Designing a minibinder against a hemerythrin HHE domain

The site on this hemerythrin HHE cation binding domain-containing protein, from Thiohalomonas denitrificans, posed a problem of mixed chemistry. Its largely helical surface set leucines and aromatic rings among acidic and basic side chains, so a binder had to cover greasy patches without stranding polar groups. Nothing was measured in a lab: the structures were predicted, and each effect was judged from a model's assessment of the interface.

Target sequence: MDAIEFLKVDHAHVRDLVGRMTASTAEQLDLRHQLFELLRQELEIHTRIEEHLLYPVIERQGSHEQEQVRDSLEEHQEMRDRLAQLAKIDPSDQHWKQSLIEFNEVLEHHLSDEEEDLFPRARREIGSELEQMGGRMYQEKGDRLREYSLR

The 72-residue minibinder that served as the first template, or running best: DERKEALLARIRENVEKLRELVREGKLSLIAEYRVEQRVTNARRYGERPDISVEFAALLVEHLEALYEDLRR

In silico complex, binder last:
């Protein structure tokens, strides 16, 4: 599994978590807490892997790629900011679901932009590096997950 | 390659051990989700005919580490 396949699987996991949160009811407080913690952990690891392993290689390809990476980093920060806002809302609060919907709009825009533009560009421009990079991503994800799973 | 086949067999063995832990019903939601992630990825890689020996070894290492963490 190369780096792009790895990242697309991560995107599917993140979308699944948001879908489960959206389908939950306000009475399912424990479920909402657990799903939110999973989402926070998954996104933290996913975005760090992209920032550490994929983006540096892409941005060295040229000024257009550098601007794309800059835009992606800004979207990562917006996602972090919106997750922090959602974390402050009680899961039983009527505004919790609306905040989740707003987060998902930013998330889906970001994931779709990567899948439709940045990832195909990476396959064209750095395709020979993607297999080894995927192995490094798998190793880094495993190492980071161990830090969380013991809690 | 006999080494690769041995590693693929260990991947399947560890996948089954992790699934047994899930079936016992004692894992938290977080732990079950992480088992599902690792099992799904390990199966996708293990079904590829072109998997390298080095990557198969990494899958074994990660699956075994997860199993040991969950046993504690």
């Amino acid at each position: 599994m190369d780096a792009i396949e790895f990242l697309k699987v991560d995107h599917a996991h993140v979308r699944d978590l948001v879908g489960r949160m959206t389908a939950s009811t306000a009475e399912q407080l424990d479920l909402r807490h657990q799903l939110f913690e999973l989402l926070r952990q998954e996104l933290e690891i996913h975005t760090r892997i992209e920032e550490h392993l994929l983006y540096p290689v892409i941005e060295r390809q040229g000024s257009h790629e550098q601007e794309q990476v800059r835009d992606s980093l800004e979207e990562h920060q917006e996602m972090r900011d919106r997750l922090a806002q959602l974390a402050k809302i009680d899961p039983s609060d009527q505004h919790w679901k609306q905040s989740l919907i707003e987060f998902n709009e930013v998330l889906e825009h970001h994931l779709s932009d990567e899948e439709e533009d940045l990832f195909p560009r990476a396959r064209r421009e750095i395709g020979s590096e993607l297999e080894q990079m995927g192995g490094r991503m798998y190793q880094e994800k495993g190492d980071r997950l161990r830090e969380y799973s013991l809690r | 390659d006999e080494r690769k086949e041995a590693l693929l067999a260990r991947i399947r063995e560890n996948v089954e051990k992790l699934r047994e832990l899930v079936r016992e019903g004692k894992l938290s939601l977080i732990a079950e989700y992480r088992v599902e992630q690792r099992v799904t990825n390990a199966r996708r890689y293990g079904e590829r005919p072109d998997i390298s020996v080095e990557f198969a070894a990494l899958l074994v290492e990660h699956l075994e580490a997860l199993y040991e963490d969950l046993r504690r």

The first design put isoleucine in place of the binder's Gln37 and glutamine in place of both Leu59 and His62, and was predicted to bind far worse. Gln37 had hydrogen-bonded to target Glu42, while the other two had rested against target Tyr138. No reliable pose emerged, and the blame could not be divided.

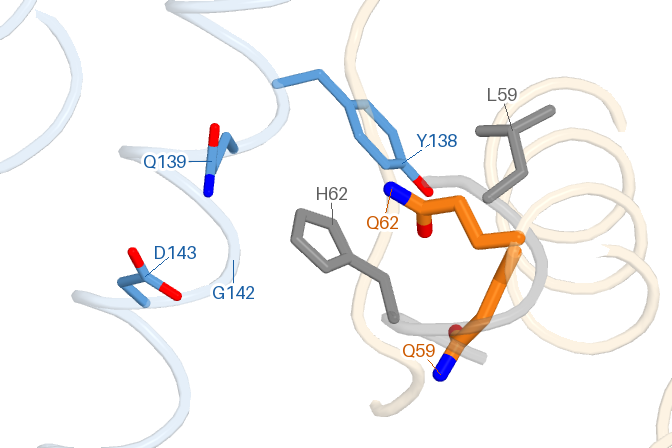
Glutamine in place of binder Leu59 and His62, laid onto the earlier pose near target Tyr138 and Gly142, with old side chains gray, new ones orange and target residues blue. The close-ups each come from a single predicted structure, whose polar contacts are dashed; the description keeps to bonds found in a majority of the models.

With leucine in place of binder Tyr33 and Tyr45, and asparagine in place of Arg38, the model judged binding less likely. The tyrosines had hydrogen-bonded to the target backbone at His13 and Met1, respectively, and covered nonpolar surface. Leucine cannot make those bonds, but the pose was too uncertain to confirm a cause.

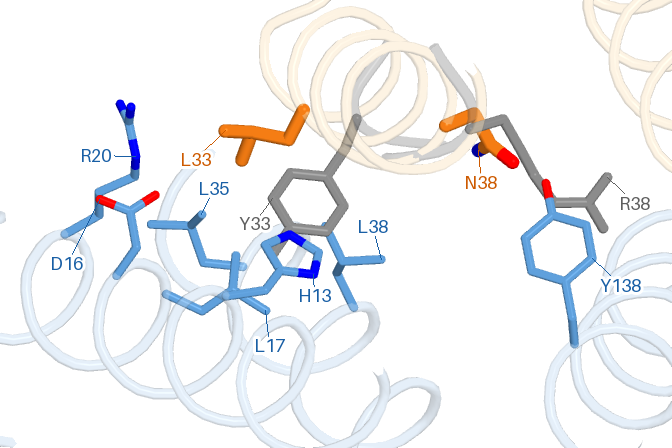
Leucine in place of binder Tyr33 and asparagine in place of Arg38, with target His13, Leu17, Leu38 and Tyr138.

Aspartate in place of Asn41, on the binder's second helix, made a design that was predicted to bind far better. Asparagine had only leaned on target Tyr138, whereas aspartate also hydrogen-bonded to it. A carboxylate, similar in size but a stronger acceptor, probably suited this polar spot. This became the template.

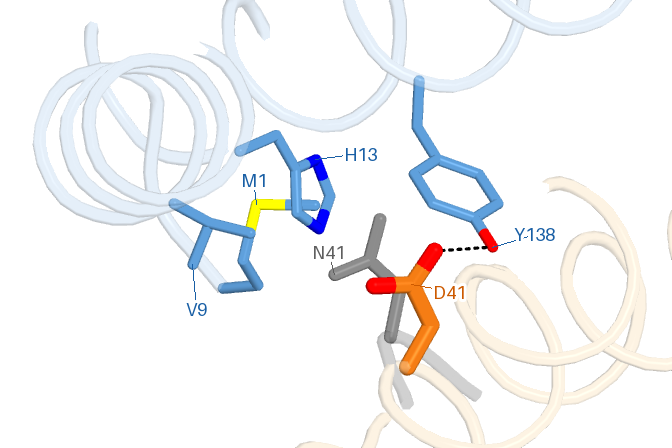
Aspartate in place of binder Asn41, with target His13 and Tyr138.

Methionine in place of the binder's loop residue Arg48 was predicted to bind worse. A salt bridge to target Glu5 gave way to packing against target Met1, and binder Asp41 lost its bond to Tyr138. Either loss may have contributed.

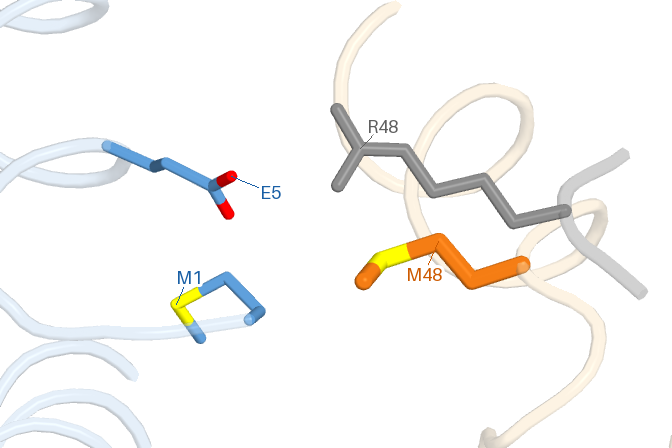
Methionine in place of binder Arg48, with target Met1 and Glu5.

Phenylalanine in place of binder Leu29, with valine in place of Arg38, made binding more likely by the model. The ring kept leucine's contacts with target Gln34 and Leu35 and reached Leu31 and Leu38 too, plausibly covering this greasy patch more fully. Arg38 had only grazed the target, and valine made no lasting contact. Binder Asp41 meanwhile switched its hydrogen bond to target His13. Both mutations entered the template.

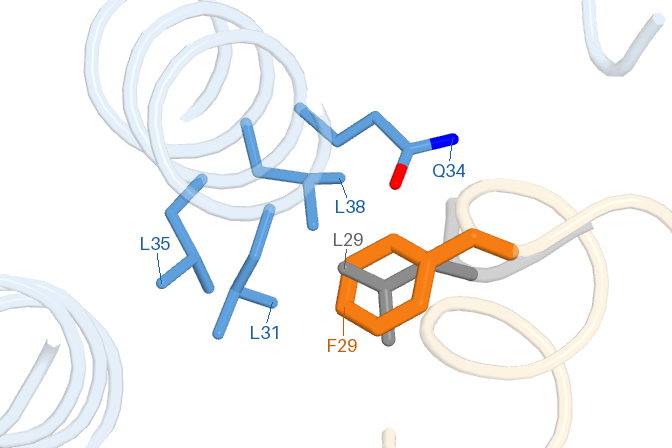
Phenylalanine in place of binder Leu29, with target Leu31, Gln34, Leu35 and Leu38.

A design with glutamine in place of binder Arg34 and tyrosine in place of Gln37 was predicted to bind far worse. The old residues had both engaged target Glu42, by a salt bridge and a hydrogen bond. Gln34 bonded instead to target Ser149, and Tyr37 to Asp16 and the His13 backbone, which apparently did not make up for leaving the acid.

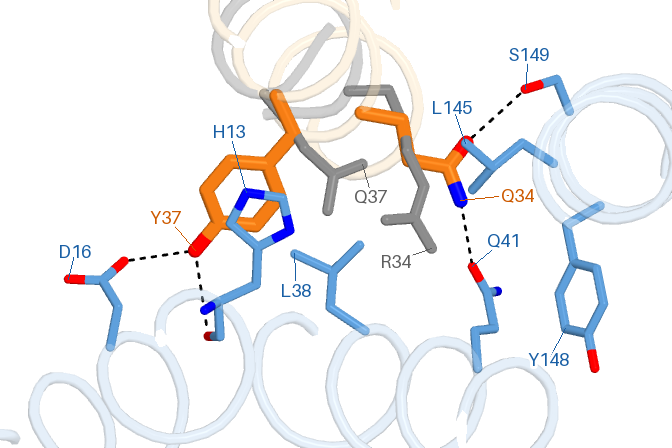
Glutamine in place of binder Arg34 and tyrosine in place of Gln37, with target His13, Asp16 and Ser149.

Predicted binding fell with threonine in place of binder Leu66 and histidine in place of Arg72. Threonine lost a faint contact with target Leu150, and histidine brushed target Arg151 much as arginine had. Such marginal contacts did not explain the result.

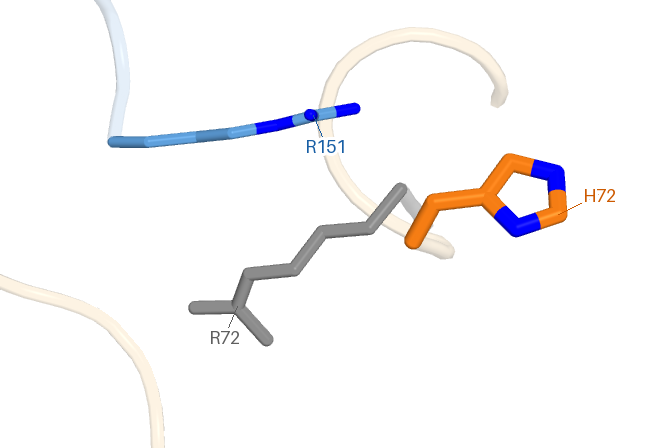
Histidine in place of binder Arg72, with target Arg151.

Glutamine in place of binder Arg34, now with aspartate in place of Tyr45, was far less likely to bind, by the model. Glutamine kept the hydrogen bond to target Gln41 but not the salt bridge to Glu42. Aspartate hardly reached the surface that tyrosine had covered on target Met1, Val9 and Tyr138. Both losses could have mattered.

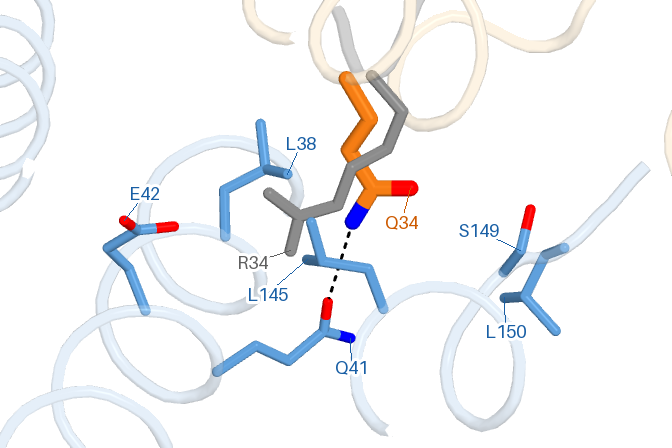
Glutamine in place of binder Arg34, with target Gln41, Glu42 and Leu145.

Phenylalanine in place of binder Ala31 and tryptophan in place of Asp41 gave a design predicted to bind far worse. Alanine had touched target Leu150, and aspartate had bonded to target His13. The large rings may have crowded the interface, though the model found no dependable pose to show it.

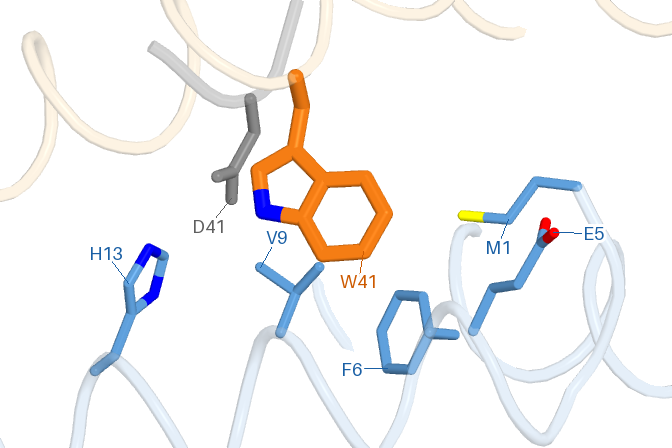
Tryptophan in place of binder Asp41, with target Val9 and His13.

The model rated binding far less likely with phenylalanine in place of both Gln37 and Tyr45 of the binder. Phe37 still lay against target His13 but could not hydrogen-bond to Glu42, perhaps leaving that charge poorly satisfied. Phe45 kept target Met1 and Val9 but lost Tyr138.

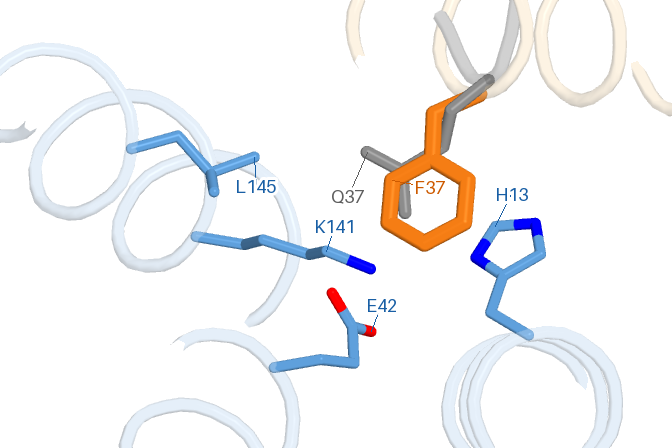
Phenylalanine in place of binder Gln37, with target His13 and Glu42.

The next design had phenylalanine in place of binder Tyr45, valine in place of Ile51 and glutamine in place of His62, and was predicted to bind better. Here Phe45 kept tyrosine's contacts and added target Phe6, suggesting that the ring mattered more than the hydroxyl. Position 51 stayed off the interface, while Gln62 rested on target Tyr138 without histidine's hydrogen bond. All three joined the template. Phe45 and Gln62 had each appeared in a poorer design, alongside a nonpolar residue at binder position 37, so suspicion for those results shifted toward that position.

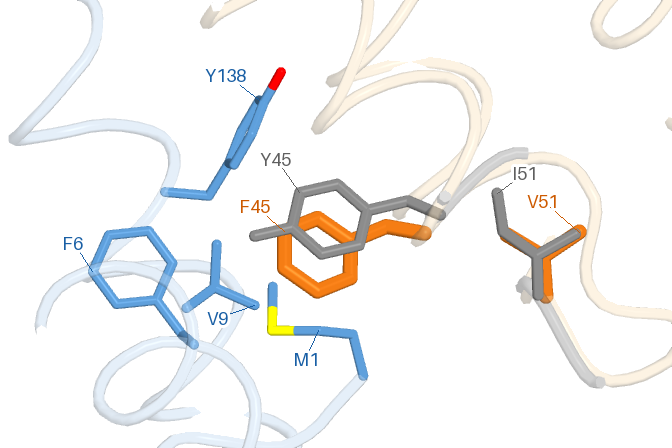
Phenylalanine in place of binder Tyr45 and valine in place of Ile51, with target Met1, Phe6, Val9 and Tyr138.

Methionine in place of binder Arg44, leucine in place of Arg48 and threonine in place of Ala65 left predicted binding about the same. Positions 44 and 65 kept their contacts with target Val9 and Arg146, while Leu48 traded the bridge to target Glu5 for contact with Met1. That bridge thus seemed dispensable in this combination. The template was unchanged.

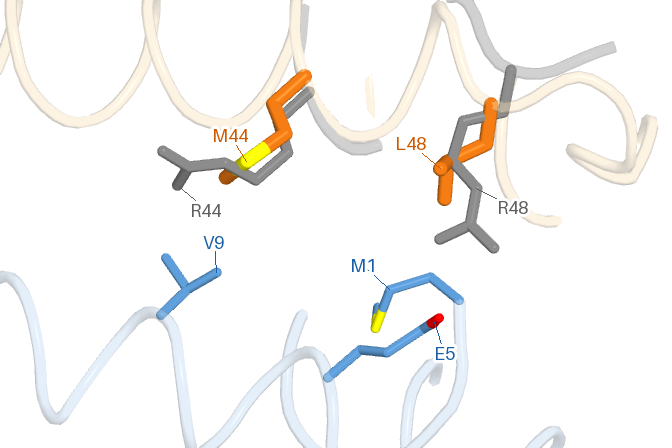
Methionine in place of binder Arg44 and leucine in place of Arg48, with target Met1, Glu5 and Val9.

Serine in place of binder Ala42, with aspartate in place of Gln62, was predicted to bind worse. Serine, like alanine, only skimmed target Tyr138. Aspartate gained a hydrogen bond to that residue and a salt bridge to target Arg146, but binder Leu58 slipped off the Tyr138 ring. The new bonds may not have repaid the lost packing and the cost of stripping water from a charge.

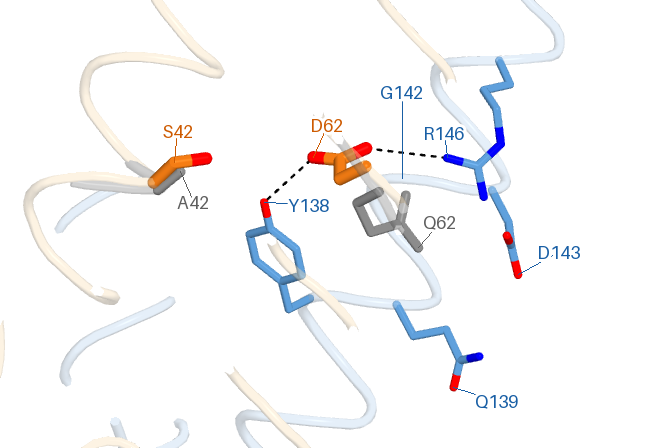
Serine in place of binder Ala42 and aspartate in place of Gln62, with target Tyr138 and Arg146.

With glutamate in place of binder Arg34 and isoleucine in place of Leu66, binding became far less likely by the model. The salt bridge to target Glu42 was replaced by a close approach of like charges. That repulsion probably outweighed isoleucine's added packing on target Arg146 and Leu150.

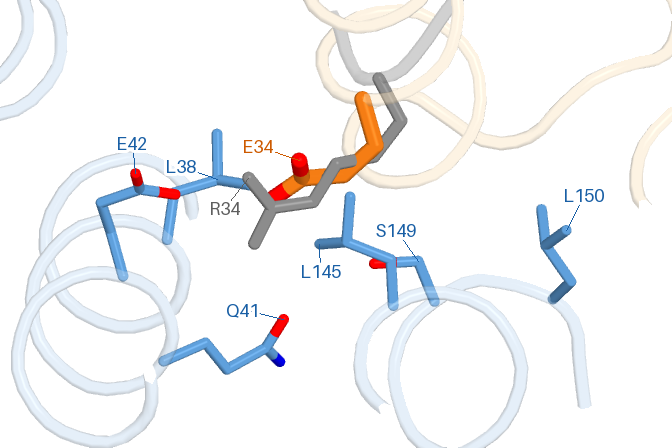
Glutamate in place of binder Arg34, with target Gln41, Glu42 and Leu145.

Glutamate in place of Ala65 and valine in place of Leu70, on the binder's third helix, were together predicted to bind better. Glutamate kept alanine's contact with target Arg146 and added a salt bridge, a plausible source of the gain. Valine drew back from target Leu150, which binder Ile30 now touched. Both mutations passed into the template.

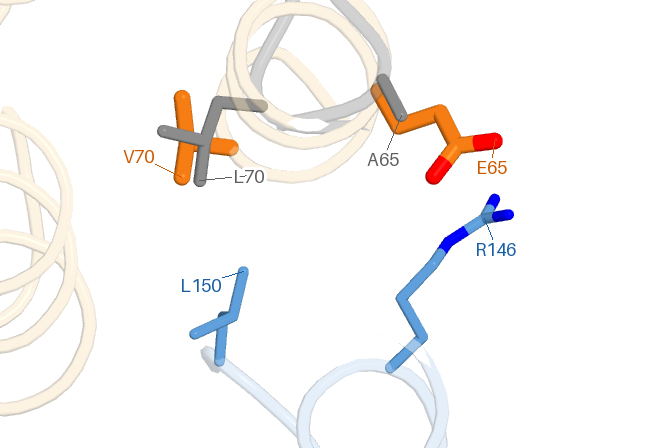
Glutamate in place of binder Ala65 and valine in place of Leu70, with target Arg146 and Leu150.

Methionine in place of binder Arg48, this time with tyrosine in place of Leu59, was predicted to bind far worse. The bridge to target Glu5 vanished with no steady contact replacing it. Tyrosine lay against target Tyr138 as leucine had, but binder Asp41 and Arg44 lost packing on target His13 and Val9, hinting that the fit had shifted.

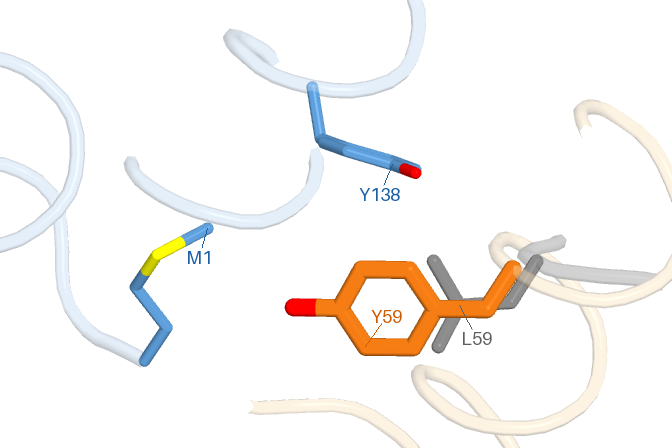
Tyrosine in place of binder Leu59, with target Met1 and Tyr138.

Aspartate in place of binder Phe29 was less likely to bind, by the model. It kept contact with target Gln34 but gave up Leu31, Leu35 and Leu38. As a lone mutation, it supported the inference that this patch favored a large nonpolar side chain.

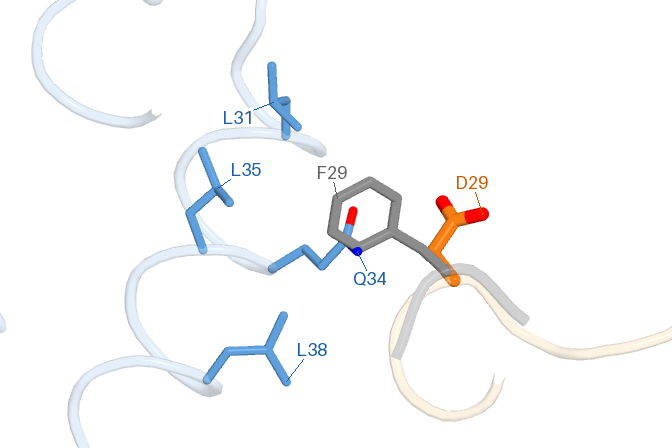
Aspartate in place of binder Phe29, with target Leu31, Gln34, Leu35 and Leu38.

The best design overall was the template that gained Glu65 and Val70, having inherited Phe29, Val38, Asp41, Phe45, Val51 and Gln62. It was predicted to bind far better than the start, with a confidently modelled interface.

Its sequence: DERKEALLARIRENVEKLRELVREGKLSFIAEYRVEQVVTDARRFGERPDVSVEFAALLVEQLEELYEDVRR

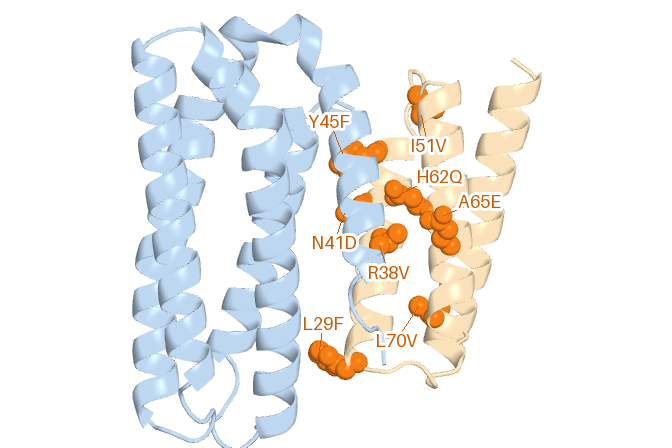
The final complex, with the target pale blue, the binder pale orange and side chains that differ from the start as orange spheres.

The predictions favored aromatic rings at binder position 29, over the target's leucine patch, and at 45, over target Met1, Phe6 and Val9. Binder Phe55, Leu58 and Leu59 supplied nonpolar cover for target Tyr138. The favored polar partners were binder Asp41 at target His13, Arg34 and Gln37 at target Glu42, and Glu65 at target Arg146, with Arg48 at target Glu5 a less certain need. Only positions 29, 41 and 48 were changed alone, so the other preferences rested on combined mutations. The predictions argued against an acid at binder positions 29, 34, 45 or 62, methionine at 48, a bulky ring at 41, and any replacement tried for Arg34 or Gln37.